Substitutions in an antibody Fv modelled against a HicA family toxin

An aspartate in a surface loop was the most distinctive residue of the site on the target, a bacterial HicA family toxin from a type II toxin-antitoxin system. In the starting antibody Fv, it lay where the heavy and light chains met. The structures were computed, and each outcome below reflects a prediction about the interface, not a measured affinity. Residues are numbered sequentially along each chain, without an antibody numbering scheme.

Target: MPKDFYPELSRLLREAGWGPVSGGKGSHEKWRHPDQAHALLVPRSKSRHTANGILKQAGLPKTF

Starting design: VH: QVQLVQSGAEVKKPGSSVKVSCKASGGTFSIRFISWVRQAPGQGLEYLGWILPGDGFTKYNEKFKGRVTITADKSTSTAYMELSSLRSEDTAVYYCARSRSDEYYGTVKVYWGQGTMVTVSS VL: DVVMTQSPLSLPVTLGQPASISCRSSQSALRGNGDTQLYWFQQRPGQSPRRLIYKASNRDSGVPDRFSGSGSGTDFTLKISRVEAEDVGVYYCMQSRNGLRTFGQGTKLEIK

Predicted complex (target, then binder):
Amino acid sequence: MPKDFYPELSRLLREAGWGPVSGGKGSHEKWRHPDQAHALLVPRSKSRHTANGILKQAGLPKTF
Amino acid sequence: QVQLVQSGAEVKKPGSSVKVSCKASGGTFSIRFISWVRQAPGQGLEYLGWILPGDGFTKYNEKFKGRVTITADKSTSTAYMELSSLRSEDTAVYYCARSRSDEYYGTVKVYWGQGTMVTVSS
Amino acid sequence: DVVMTQSPLSLPVTLGQPASISCRSSQSALRGNGDTQLYWFQQRPGQSPRRLIYKASNRDSGVPDRFSGSGSGTDFTLKISRVEAEDVGVYYCMQSRNGLRTFGQGTKLEIK
């Protein structure tokens, strides 16, 4: 049974300075950082690989 | 055109509070981080914190934790920084700044307000 | 908290000569994805700060190519290959690891 990685992923992203913004679409939220040009597209339902992929895009170490 | 217009200079007594405003125009207010930085006379830059106006989430420099409060009013596109329990060493020019990213070029541009002088004296 | 230490704090330079400013971070600015969250700002007299360099070595749009940044981990350098009169001001390094920003104490560049 896959775990819900969203709560801990969200906490790690916020700790690193990322925050959700309006403009998400469908199953994805958009997240931005004050010092980085790219946005993250964060799905509501997340596998371990997807969660680690988002951490990598955020410049964070693999955690899951 | 991105502009940040700050409230005017203030003179405050020790122990009081000051609240500086920063009205933003250009771009979407709710999705742009607003940062606050100060510079005491003859000194370097010192970071206070930031807010993401859309959800009101803030991060503060630990040095100012408990004395600084950053807020935003989406209806007026205005951010605020309030510093309490003022001391003479809080005398500084206070700046707001807003980041604007361009994903196509991979850049982040930073736009600064004009600064607000806050003088704390007896 | 991350402490940023600049050297020198005062830098008199002859016009047309190179200048070099060092910045040391108390903690690594390198992220797990290889990005370095180290930035350089210029503050000309009477003006708001302007970002020159992002991610240690990338010039911002409109920054002359005589400015370059280098370094990794904890040790970083800003170089000006030929100092011009308009380069007078104070230069700051800044780190933003973990979404909190700290500045170095500044280096005042002057023409002697």

The starting design served as the initial baseline. The first mutant combined heavy F33→N in CDR-H1 with heavy V108→Y in CDR-H3. The phenylalanine had rested against target R32, H33 and P34, and the valine against target D35, Q36 and A37. Predicted binding was far weaker, and neither substitution was kept. No reliable pose emerged. Loss of the ring or crowding by tyrosine could have been responsible.

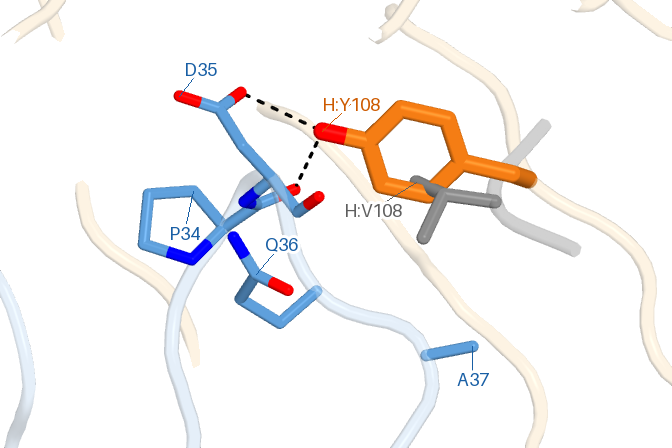
Heavy V108→Y beside target P34, D35, Q36 and A37, with the old side chain gray, the new one orange and target residues blue. Throughout, dashed lines are the polar contacts of just the one model drawn; a bond that most other predictions lack is treated as absent in the text.

Light G32→F, in CDR-L1, replaced a glycine whose backbone hydrogen-bonded to that of target G59. This mutant was predicted to bind more tightly and became the baseline. The phenylalanine kept the bond and lay against target G59, L60 and P61, probably burying a nonpolar patch that glycine could not cover.

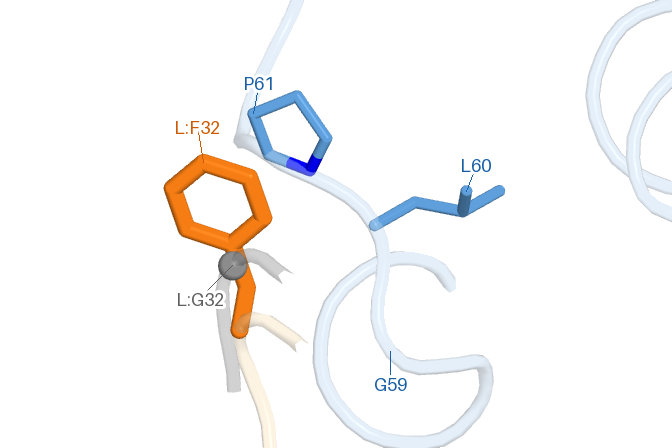
Light G32→F with target G59, L60 and P61.

In CDR-L3, light N98→G removed a side chain that grazed target E15, A16 and G17. The modelled interaction was essentially unchanged, and the baseline stood. Glycine grazed the same residues, suggesting that the amide had contributed little.

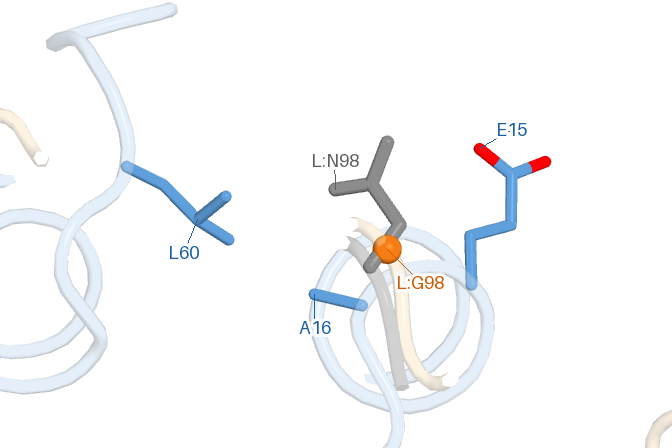
Light N98→G with target E15, A16 and L60.

Heavy G106→M added a long side chain at a CDR-H3 position that had only brushed target A37. Predicted binding stayed about the same, so glycine was retained. Methionine reached target H38, while heavy S99 lost its packing against target P34. The new contact may have been too peripheral to matter.

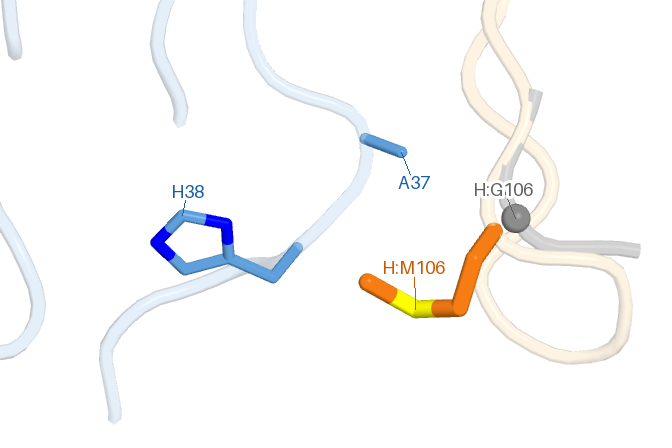
Heavy G106→M with target A37 and H38.

Light F32→L exchanged the ring covering target G59, L60 and P61 for a branched side chain. The modelled interaction got weaker, and phenylalanine stayed. Leucine preserved the backbone bond to target G59 but packed only against P61. Together with the glycine comparison, this suggested that broad coverage of the patch mattered.

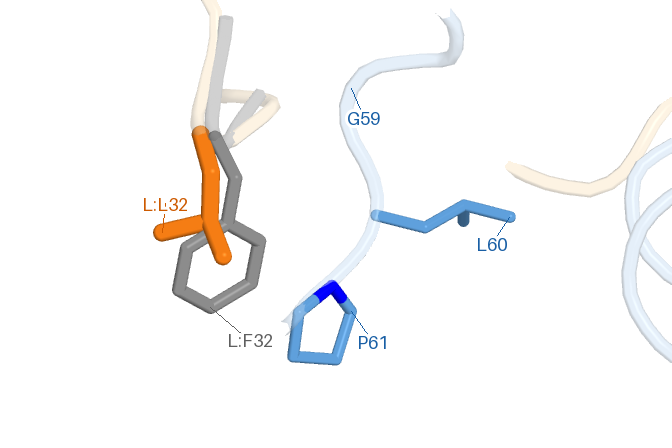
Light F32→L with target G59, L60 and P61.

Light G99→R altered a CDR-L3 glycine that shared a backbone hydrogen bond with target A16. The mutant was predicted to bind far more weakly and was set aside. Arginine formed a salt bridge with target E15, but the A16 bond vanished, as did the bond from heavy K59 to the target E15 backbone. The added bulk probably disturbed a close fit that was worth more than the new charge pair.

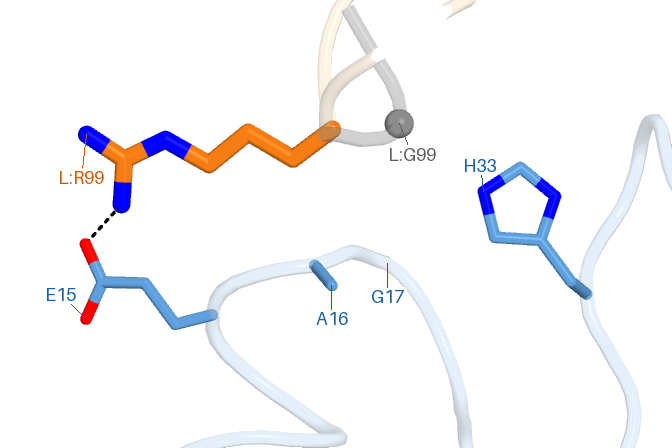
Light G99→R with target E15, A16, G17 and H33.

Heavy F33→V was paired with light D35→G in CDR-L1. The ring had contacted target R32, H33 and P34, whereas the aspartate had only skimmed target Q36 and H38. The modelled interaction got far weaker, leaving the baseline in place. The complex could not be placed with confidence. Losing the ring seemed the likelier cause, although no mutant isolated it.

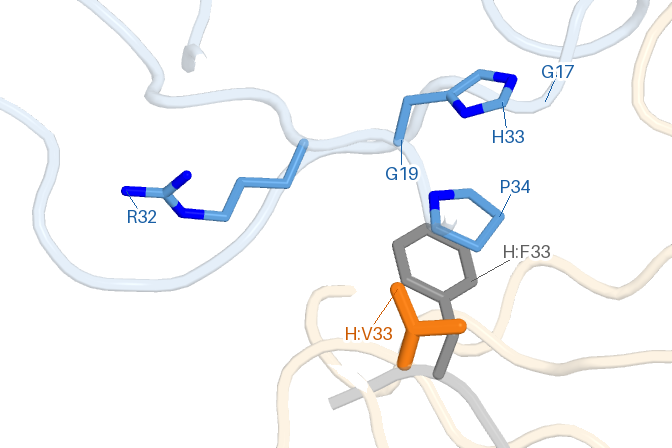
Heavy F33→V with target G17, G19, R32, H33 and P34.

Light K55→R in CDR-L2 came with light R101→N in CDR-L3. The lysine had marginal contact with target H38, while the original arginine lay against target D35 in a salt bridge. Weaker binding was predicted, and both substitutions were dropped. Light N101 scarcely reached target D35, and light R55 had no consistent partner. The lost charge pair was a plausible cause, but replacing the lysine may also have contributed.

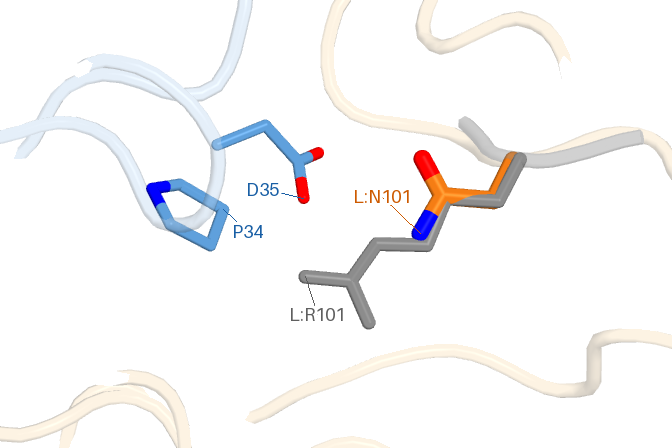
Light R101→N with target P34 and D35.

Light N33→D placed a charge on a CDR-L1 residue that had hydrogen-bonded to the target Q57 backbone and rested against target G59. Predicted binding was little altered, and the baseline was kept. Aspartate, which lacks the amide donor, held the G59 contact but lost the bond, implying that the bond was dispensable.

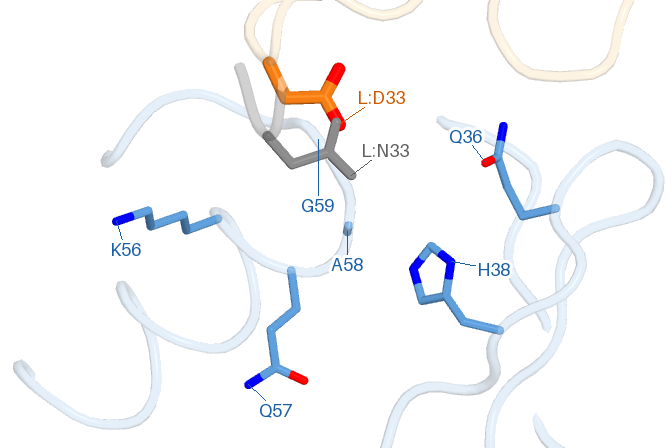
Light N33→D with target Q36, H38 and K56 through G59.

Heavy D55→Q in CDR-H2 was combined with light N33→V. The aspartate had formed a salt bridge with target R14, and the asparagine had engaged target Q57 and G59. This pair was predicted to bind far more weakly and was not carried forward. Glutamine only grazed target P20, and valine only grazed target G59. Since the Q57 bond had appeared dispensable, the lost salt bridge or the looser G59 packing seemed more likely to account for the result.

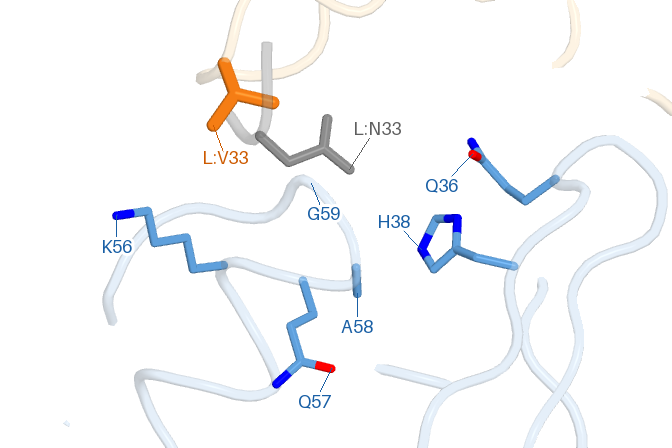
Light N33→V with target Q36, H38 and K56 through G59.

Light D35→S changed the aspartate at the fringe of target Q36 and H38. The modelled interaction held steady, and so did the baseline. Serine made no lasting target contact. The acid thus appeared unimportant, which added to the suspicion that heavy F33→V had driven the earlier paired result.

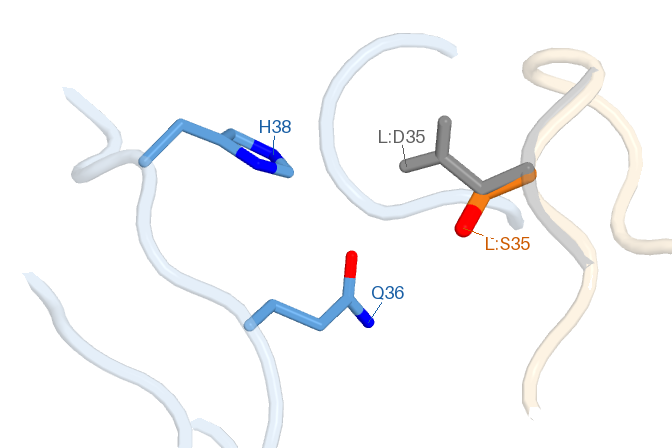
Light D35→S with target Q36 and H38.

Light K55→I put a nonpolar side chain in place of the lysine that brushed target H38. The mutant was predicted to bind more weakly, so lysine remained. Isoleucine had no persistent target contact, and so small a change in contacts did not readily explain the result.

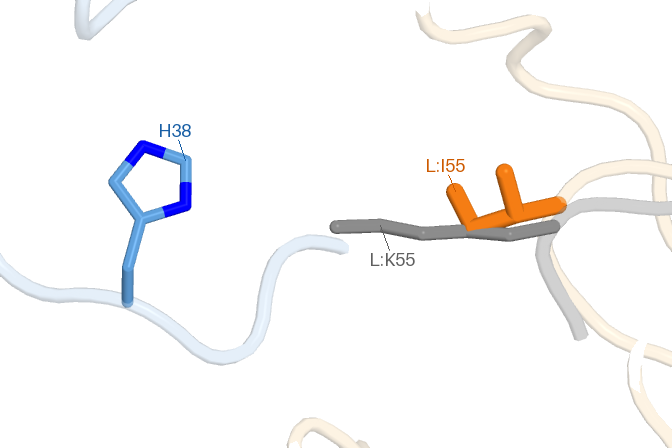
Light K55→I with target H38.

Heavy F57→V shortened a CDR-H2 side chain that lay against target R14. The modelled interaction became far weaker, and the substitution was discarded. Valine hardly reached the arginine. The aromatic face probably supplied broad packing, and perhaps a cation–π interaction, that valine could not.

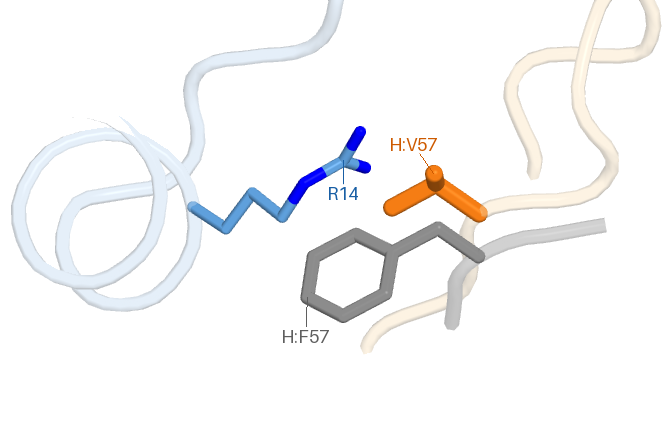
Heavy F57→V with target R14.

Heavy R100→D reversed the charge of a CDR-H3 residue with no consistent target contact. Tighter binding was predicted, and this mutant became the baseline, with light F32 retained. Aspartate also lacked a target partner, so contacts offered no explanation. A more negative loop may have suited the basic target residues K30 and R32, or the loop's shape may have been affected.

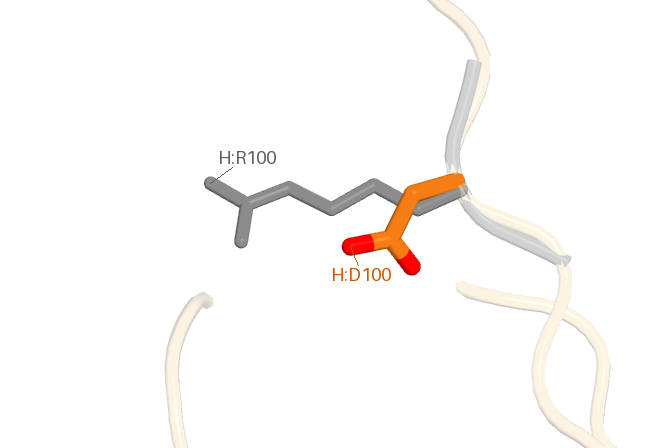
Heavy R100→D, with no target residue close enough to be drawn.

Heavy S99→Y and heavy V108→I were made together in CDR-H3. The serine had touched target P34 and hydrogen-bonded to its backbone, and in this baseline the valine contacted target Q36 and A37. The modelled interaction got stronger, and both were kept. Tyrosine only grazed target P34, while isoleucine spanned target D35, Q36 and A37. Heavy I31, D55 and F57 gained packing against target R32, P20 and G17, respectively, although the bonds from heavy S101 to target Q36 and from light F32 to target G59 were lost. Wider packing may have outweighed the lost bonds, but neither substitution could be credited alone.

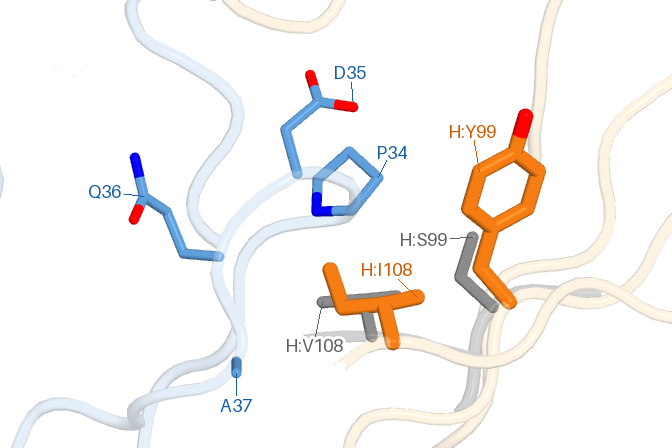
Heavy S99→Y and V108→I with target P34, D35, Q36 and A37.

The best design overall therefore carried light G32→F and heavy S99→Y, R100→D and V108→I. It was predicted to bind far more tightly than the starting design, and its interface was modelled with moderate confidence.

Final design: VH: QVQLVQSGAEVKKPGSSVKVSCKASGGTFSIRFISWVRQAPGQGLEYLGWILPGDGFTKYNEKFKGRVTITADKSTSTAYMELSSLRSEDTAVYYCARYDSDEYYGTIKVYWGQGTMVTVSS VL: DVVMTQSPLSLPVTLGQPASISCRSSQSALRFNGDTQLYWFQQRPGQSPRRLIYKASNRDSGVPDRFSGSGSGTDFTLKISRVEAEDVGVYYCMQSRNGLRTFGQGTKLEIK

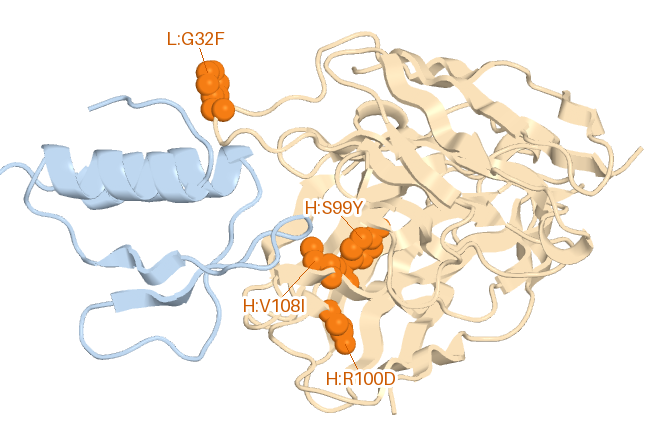
The whole final complex, with the target pale blue, the binder pale orange and side chains that differ from the start as orange spheres.

Against this target, the predictions favored aromatic rings at heavy 57, beside target R14, and at light 32, over target L60 and P61. On the less direct evidence of paired substitutions, they also favored phenylalanine at heavy 33 along target R32 to P34, aspartate at heavy 55 opposite target R14, and arginine at light 101 opposite target D35. In CDR-H3 they preferred aspartate to arginine at heavy 100, along with tyrosine at heavy 99 and isoleucine at heavy 108 as a pair. The single substitutions at light 33, 35 and 98 and at heavy 106 made little difference. The predictions argued against trading the contacting rings for smaller aliphatic side chains, replacing light K55, or putting a bulky residue in place of light G99, even one that gained a salt bridge.